Shaping a nanobody against a bacterial DUF1257 protein

A histidine stands out at this site, its ring projecting from a helix among small and greasy neighbours, close to a strand that mixes hydrophobic residues with glutamates. It belongs to our target, a bacterial DUF1257 domain-containing protein. All structures and effects on binding here are a prediction model's informed guesses, and none has been measured.

The target sequence: MSHFTRVQTVIRDQILLEDTLRQLHHRYQAGERVPIRGYQGNTEYGQVVIDTGSQYDIGFQRQPDATFALCADWWGVRGNTTLREESFAQELNRTYAHLAVKQQVLEQGLIIEEERVLENGEIEILVCERF

The starting binder, a nanobody of 122 residues: QVQLQESGGGLVQAGGSLRLSCAASGNLFGLIIMGWYRQAPGKEREFVASITTGGSINYADSVKGRFTISRDNAKNTVYLQMNSLKPEDTAVYYCAVDNLMYLGVRVRYRYWGQGTQVTVSS

In silico complex, binder last:
């Protein structure tokens, strides 16, 4: 029986998604129909698929609304890696949002003066117009 | 869009006093820091003073004891009382405010006024 779950994300930009994965030091494969391995040879397919170092993958599947859904057999991933769904998703979303804001700032011709990590782990960016 | 209106600059003799004010208007979501910077001819813009919403104040060493920053949160206005002015204080003084937004990360947008000239003659 398949243990795959599919969770909606707000991620739309595949280039930023790939940049996010690289910043988080994940190995991944991108393509039109890349296999996402699950329990006992069960397979889903997606466009960006993380190699966890186990026989279980974590994949991203483009949806009709132009977002990516996160697809993985988390039973298998939890049993065979140190990755956990909640912490993985939190780190992914935070890093993606960070890169997305930086891209918007640069596209608007603004300057990032400072970046820092707050005590609670949040990232703060100081943005200004060129002086 | 945040707009800043500075006033109070001018010419004063050494030892004199001036009071600068800066009123913020527009889309004021959260003015968490208000402050003053200055730029003398041929020099880089330098920090003078800042005050947070919580009342935490910082001064540059060169103005401590002579300048006092304050803010009126109801009027979204920051003030700089400048006493015991020296010729070295001559500069264009710029108001700066940080407006806080949350876009998945904390983003502080810093806005600058157009500047007001302060000239201290010997």
């Amino acid at each position: 029986m398949s243990h795959f779950t599919r969770v909606q994300t707000v991620i739309r930009d595949q280039i930023l998604l790939e940049d996010t994965l690289r910043q988080l030091h994940h190995r991944y494969q991108a393509g039109e129909r890349v296999p996402i391995r699950g329990y006992q040879g069960n397979t889903e397919y997606g466009q960006v698929v993380i190699d966890t170092g186990s026989q279980y993958d974590i994949g991203f599947q483009r949806q009709p609304d132009a977002t990516f859904a996160l697809c993985a057999d988390w039973w298998g991933v939890r049993g065979n890696t140190t990755l956990r769904e909640e912490s993985f998703a939190q780190e992914l979303n935070r890093t993606y949002a960070h890169l997305a804001v930086k891209q918007q700032v640069l596209e608007q011709g603004l300057i990032i003066e400072e970046e820092r990590v707050l005590e609670n782990g949040e990232i703060e960016i100081l943005v200004c117009e060129r002086f | 869009q945040v707009q800043l209106q500075e006033s109070g600059g001018g010419l004063v003799q050494a030892g004199g006093s001036l009071r600068l004010s800066c009123a913020a208007s527009g889309n004021l979501f959260g003015l968490i820091i208000m402050g003053w910077y200055r730029q003398a001819p041929g020099k880089e813009r330098e920090f003078v003073a800042s005050i947070t919403t919580g009342g935490s104040i910082n001064y540059a060493d060169s103005v401590k004891g002579r300048f006092t920053i304050s803010r009126d949160n109801a009027k979204n206005t920051v003030y700089l009382q400048m006493n015991s002015l020296k010729p070295e204080d001559t500069a264009v003084y710029y108001c700066a405010v940080d407006n806080l937004m949350y876009l998945g990360v904390r983003v502080r947008y810093r806005y600058w006024g157009q500047g007001t000239q302060v000239t201290v003659s010997s």

Numbering runs sequentially along each chain and follows no antibody scheme. At the start, the binder's CDR3 loop lies along the target's strand, with Arg106, Arg108 and Arg110 making backbone hydrogen bonds to it. Binder Leu103, Val105 and Val107 reach the neighbouring helix, while framework residues Arg45, Tyr94 and Trp112 touch target Phe131.

Q: Would you call Tyr109Arg, in the binder's CDR3, a gain or a loss for predicted binding?

A: Seemingly neither; it is a wash. The tyrosine rests against target Leu110 and Val127. Arginine keeps both contacts and adds a salt bridge to target Glu129, while binder Tyr94 loses touch with target Phe131. An exposed salt bridge must compete with water, which may be why it brings no clear benefit. We keep the starting design.

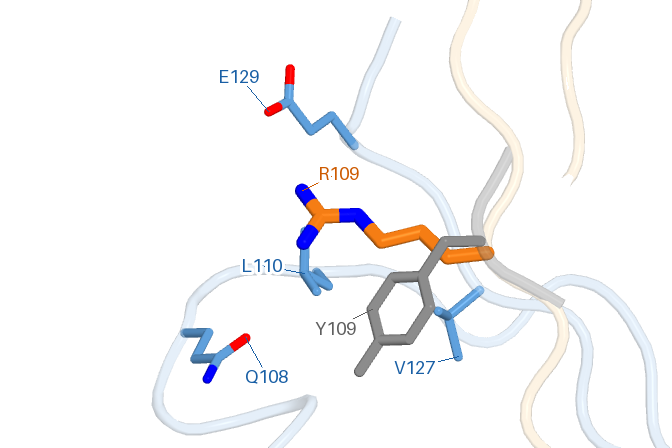
Tyr109Arg beside target Leu110, Val127 and Glu129, with the old side chain in gray, the new one in orange and the target's residues in blue. Each close-up shows one of several predicted models, with close polar atoms joined by dashes; the text goes by what most predictions agree on, which may be fewer bonds.

Q: Up, down or flat: where does predicted binding go after Val105Phe, also in CDR3?

A: Down. The valine nestles between His98 and Val101 of the target's helix and Ile123 and Ile125 of its strand. With phenylalanine, the model cannot place the binder reliably, so there are no new contacts to read. A rigid aromatic ring is plausibly too bulky for this hollow, and valine stays.

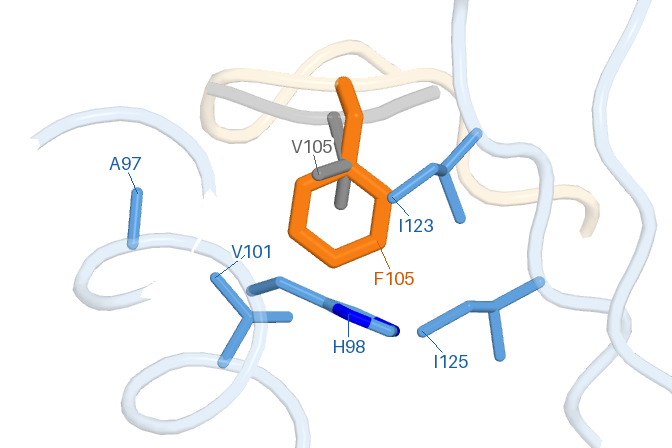
Val105Phe with target His98, Val101, Ile123 and Ile125.

Q: Would the Val105Ile mutant be preferred over the best design so far for engaging the target?

A: Yes, it is predicted to bind better. Isoleucine touches the same target residues as valine, and binder Val107 now reaches target Ile125, although the framework contact between Tyr94 and target Phe131 goes. Isoleucine keeps valine's branched shape and adds one carbon, which probably fills the hollow more snugly. This becomes the best design so far.

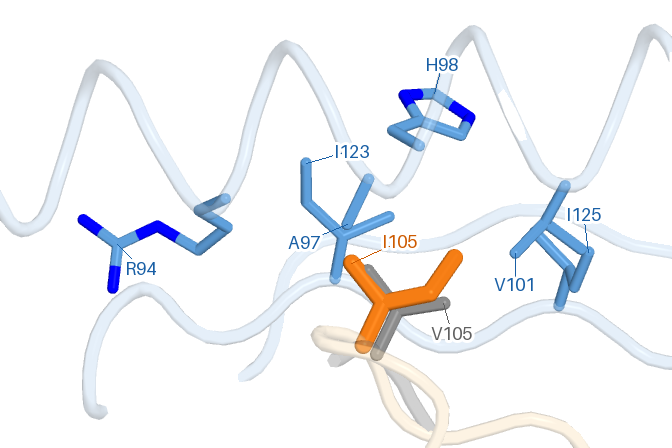
Val105Ile among target Ala97, His98, Val101, Ile123 and Ile125.

Q: A basic question: what do Asp98Ala and Arg110Asn, together in CDR3, do to predicted affinity?

A: They reduce it sharply. Binder Asp98 only grazes target Leu126, whereas Arg110 leans on that leucine and hydrogen-bonds to the backbone of target Val127. The mutant has no dependable docked structure. Asparagine may be too short to cover the leucine, or the aspartate may help shape the loop, but we cannot separate the two. Neither substitution is kept.

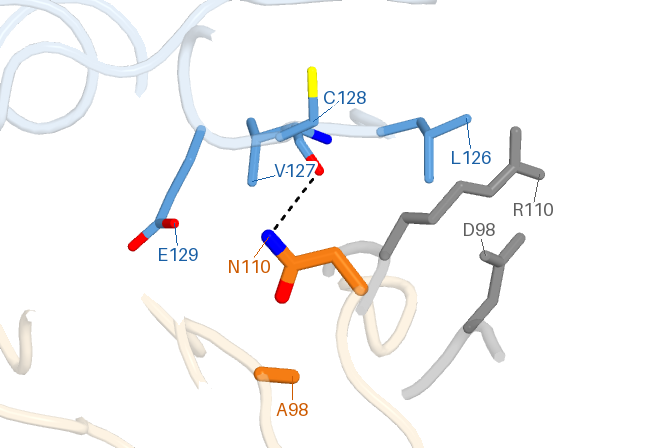
Asp98Ala and Arg110Asn near target Leu126, Val127 and Glu129.

Q: With Ile105 in place, is Tyr109Arg a gain or a loss for modelled binding, in your view?

A: Apparently neither. Here the tyrosine touches only target Val127. Arginine gives that up for contact with target Leu110 and a salt bridge to Glu129. The exchange looks about even, so the best design so far keeps its tyrosine.

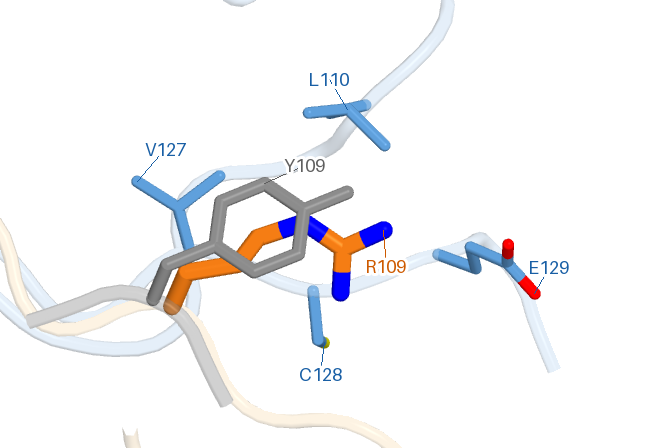
Tyr109Arg with target Leu110, Val127 and Glu129.

Q: Is predicted binding up, down or flat after Arg108Tyr, midway along the paired stretch of CDR3?

A: Far down. This arginine forms salt bridges with target Glu114 and Glu124, lies against Glu124 and Leu126, and hydrogen-bonds to the backbone of Ile125 and Val127. With tyrosine, no trustworthy binding arrangement emerges. A neutral ring cannot pair with those carboxylates, so the position probably needs arginine's charge, its flexible reach, or both. Arg108 stays.

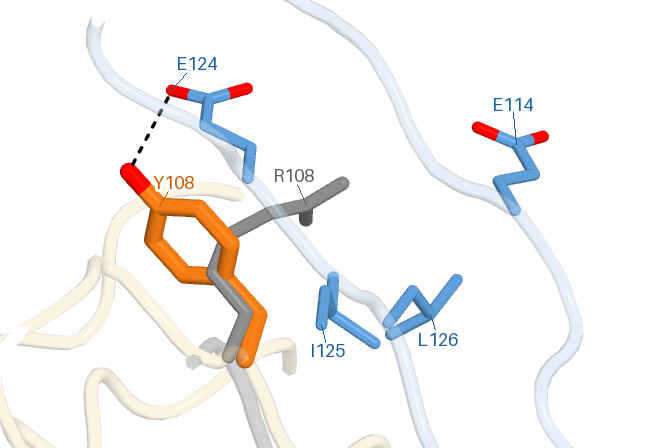
Arg108Tyr facing target Glu114, Glu124 and Leu126.

Q: Would the model prefer the CDR3 mutant Arg106Thr over the best design so far?

A: No, the best design so far is predicted to bind better. Arg106 stretches across target Leu118, Glu122 and Glu124, forming a salt bridge with the last. Threonine preserves the backbone hydrogen bonds to target Ile123 and Ile125, but its side chain meets only Glu124. Binder Arg108 also loses its salt bridge to target Glu114. A short polar side chain may cover this surface poorly, and we set it aside.

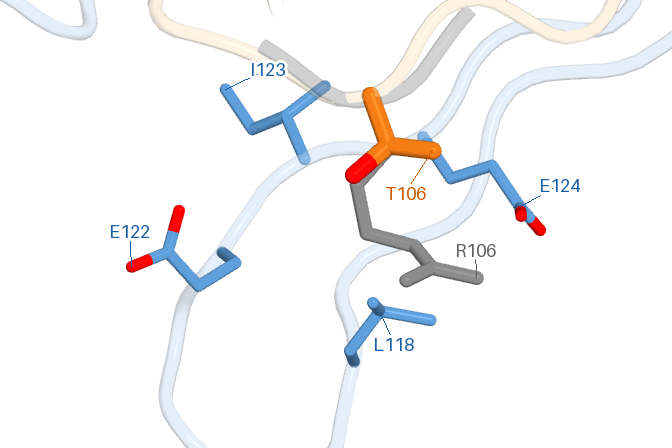
Arg106Thr over target Leu118, Glu122 and Glu124.

Q: What does Gly104Phe, in CDR3 beside the target's helix, do to computed affinity?

A: It reduces it. Glycine just brushes target Ala97, while phenylalanine reaches Val10 and Asn93. Binder Arg106 also gains a salt bridge to target Glu122, and Tyr111 meets target Glu129. However, binder Leu103 leaves target Val101, and both Ile105 and Val107 leave target Ile125. The ring seems to buy contacts at the rim by unseating the hydrophobic centre, so glycine stays.

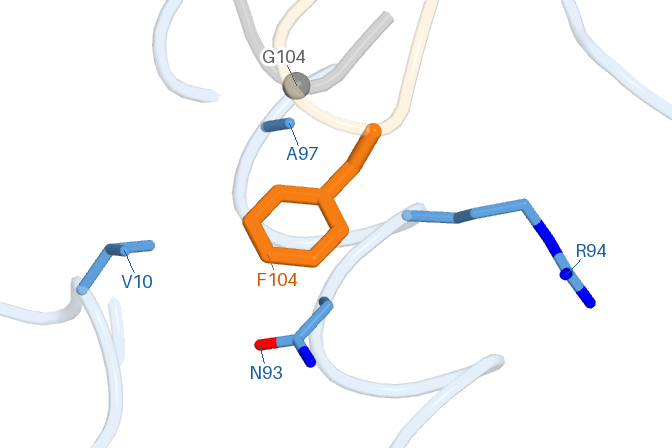
Gly104Phe near target Val10, Asn93 and Ala97.

Q: Do you expect a gain or a loss in binding from Gly104Asp combined with Arg106Ser?

A: Seemingly a heavy loss. The model finds no convincing placement for this mutant. Aspartate adds bulk and charge where the binder's glycine skims target Ala97, and serine removes the long side chain that spans target Leu118, Glu122 and Glu124. Both shift the loop's charge toward negative beside an acidic strand. Either or both could be responsible, and neither is kept.

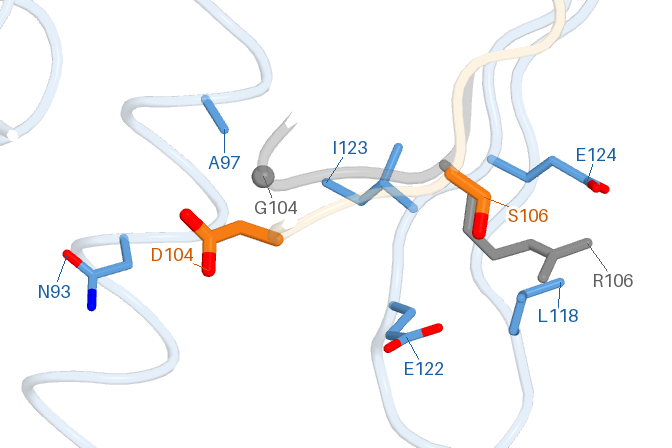
Gly104Asp and Arg106Ser with target Ala97, Leu118, Glu122 and Glu124.

Q: Up, down or flat: what is the prediction for binding after Arg106Leu?

A: Up. Leucine keeps the backbone hydrogen bonds to target Ile123 and Ile125 and rests on Glu124. It gives up arginine's salt bridge and its reach to Leu118 and Glu122, and binder Arg108 no longer lies against Glu124. Notice that threonine made the same contacts at this position and fared worse, so contacts alone do not explain the result. Perhaps leucine's larger nonpolar surface better covers the glutamate's carbon stem. The best design so far now carries Ile105 and Leu106.

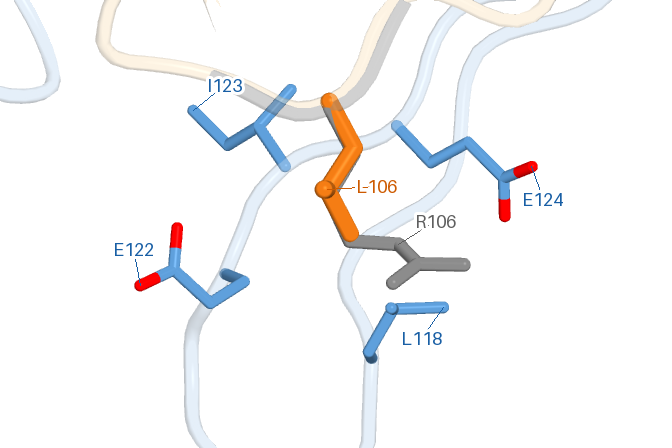
Arg106Leu over target Leu118, Glu122, Ile123 and Glu124.

Q: Would Ile105Pro be preferred over the best design so far for engaging the target?

A: No, isoleucine is expected to bind better. Proline touches the same target residues, Ala97, His98, Val101, Ile123 and Ile125, and binder Tyr102 gains contact with target Glu122. But binder Val107 slips off target Ile125, and framework Arg45 and Trp112 part from target Phe131. Proline's constrained backbone may bend the loop just where it joins the strand. Ile105 stays.

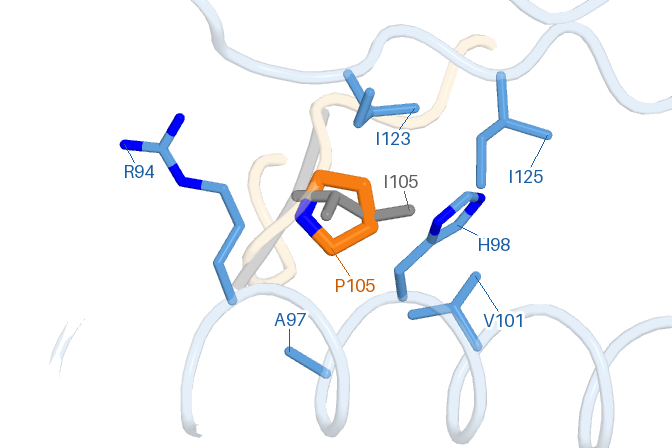
Ile105Pro among target Ala97, His98, Val101, Ile123 and Ile125.

Q: Simply put, what do Ile105Tyr and Arg108Met together do to predicted affinity?

A: They reduce it greatly, and the binder's position becomes uncertain. Tyrosine brings a large ring to the hollow between the target's helix and strand, while methionine cannot make arginine's salt bridge to target Glu124. Each echoes an earlier loss at its position, but this mutant cannot apportion the blame. Both are dropped.

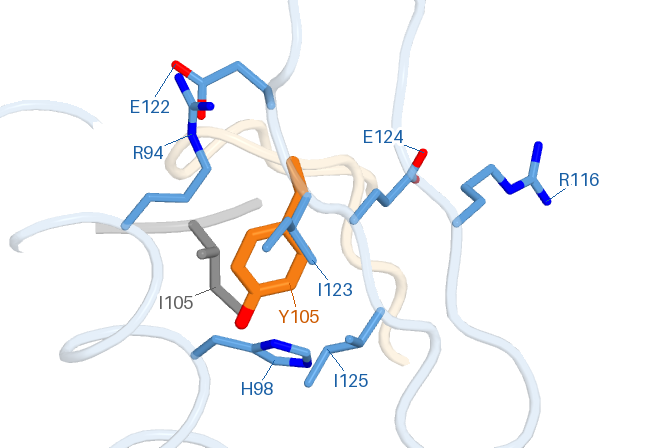
Ile105Tyr, with the mutant overlaid on the earlier design's pose, near target His98, Ile123 and Ile125.

Q: Would you judge Leu103Glu with Ile105Asn, both in CDR3, a gain or a loss for modelled binding?

A: By all appearances a large loss. Binder Leu103 normally covers target Val101, and Ile105 fills the hollow next to it. With both replaced, the model offers no credible complex. Charged and polar groups are costly to bury against hydrocarbon, which is a likely reason, though their separate effects are unknown. We keep Leu103 and Ile105.

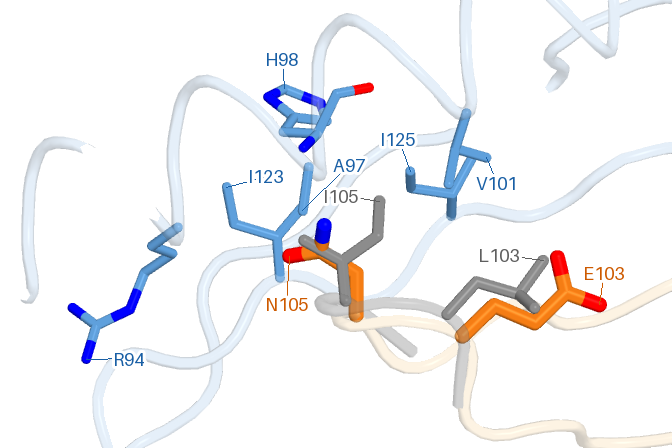
Leu103Glu and Ile105Asn by target His98, Val101, Ile123 and Ile125.

Q: Does predicted binding move up, move down or stay flat after Tyr109Ile?

A: Down. Tyrosine lies firmly against target Val127, whereas isoleucine scarcely reaches it, and framework Arg45 loses target Phe131. Since arginine was tolerated here, length may matter more than hydrophobic character. Isoleucine is not carried forward.

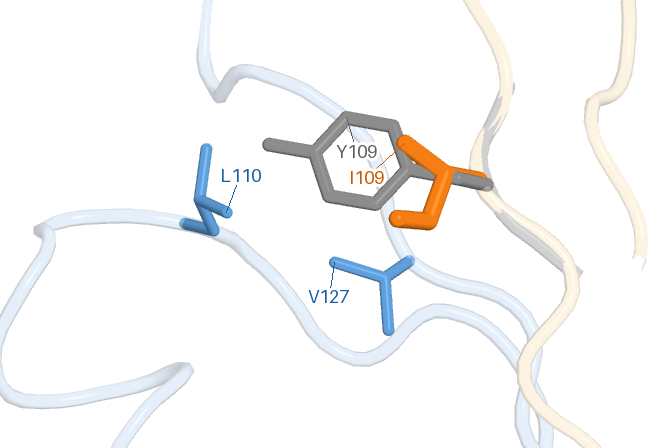
Tyr109Ile with target Leu110 and Val127.

Q: With Leu106 present, would Gly104Phe be preferred over the best design so far?

A: No, the glycine version is predicted to bind far better. Glycine lightly skirts target Arg94, Ala97 and Glu122, and phenylalanine presses on Val10, Asn93 and Ala97. Once again binder Leu103 loses target Val101, and Val107 loses target Ile125. The repetition suggests that the loop needs glycine's small size or flexibility to seat its neighbours. Gly104 stays.

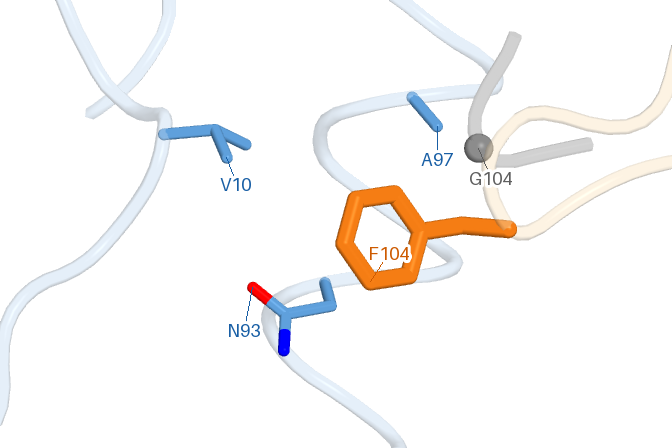
Gly104Phe against target Val10, Asn93 and Ala97.

Q: What do Phe29Glu, in CDR1, and Tyr109Arg, in CDR3, together do to predicted affinity?

A: They raise it. Binder position 29 has no persistent contact with the target as either residue. Arg109 keeps tyrosine's contact with target Val127 and adds Leu110 and a salt bridge to Glu129. It is tempting to credit the arginine, but alone it made no clear difference in earlier backgrounds, and Phe29Glu is never tested alone. The gain belongs to the pair, and both are carried forward.

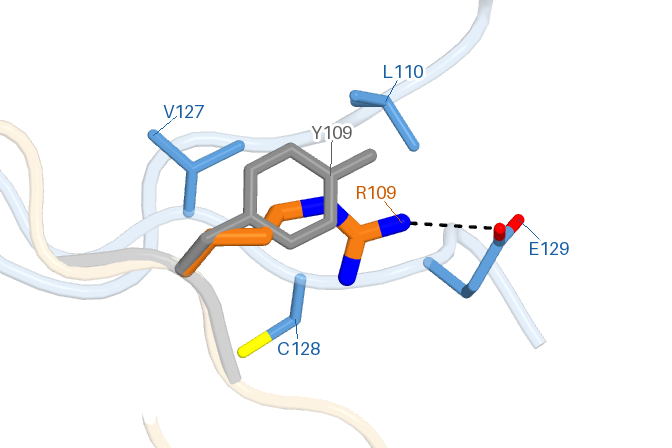
Tyr109Arg with target Leu110, Val127 and Glu129.

That mutant is the best design overall. It differs from the start by Phe29Glu, Val105Ile, Arg106Leu and Tyr109Arg, and it is predicted to bind far better, through a confidently modelled interface.

The final sequence: QVQLQESGGGLVQAGGSLRLSCAASGNLEGLIIMGWYRQAPGKEREFVASITTGGSINYADSVKGRFTISRDNAKNTVYLQMNSLKPEDTAVYYCAVDNLMYLGILVRRRYWGQGTQVTVSS

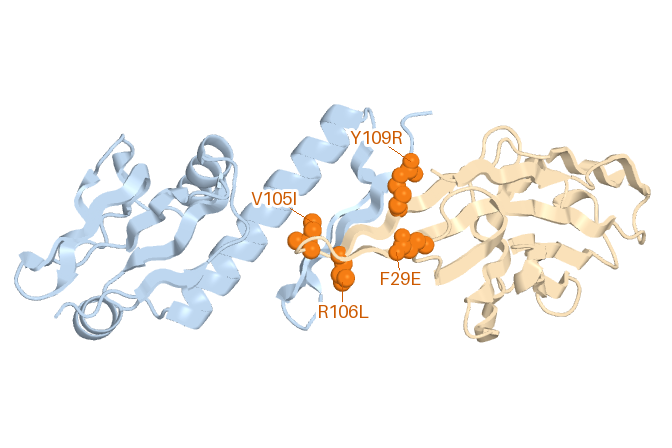
The whole final complex, with the target in pale blue, the binder in pale orange and the side chains that differ from the start as orange spheres.

So what does this target want from a binder? The predictions favor a CDR3 that pairs with the target's strand, with binder positions 106, 108 and 110 hydrogen-bonding to the backbone of Ile123, Ile125 and Val127. Toward the helix they favor aliphatic side chains: isoleucine at 105 in the hollow by target His98, with Leu103 and Val107 against target Val101, and glycine left at 104.

Across the strand, they favor leucine at 106, arginine at 108 to pair with target Glu124, and the retained Arg110 over target Leu126. Position 109 suits a long side chain, either tyrosine or arginine, with arginine coming out ahead only in the mutant that also carries Glu29. They disfavor phenylalanine at 104 or 105, proline at 105, threonine at 106, tyrosine at 108 and isoleucine at 109. On the weaker evidence of paired substitutions, they also argue against making the helix-facing residues polar or adding negative charge to this loop.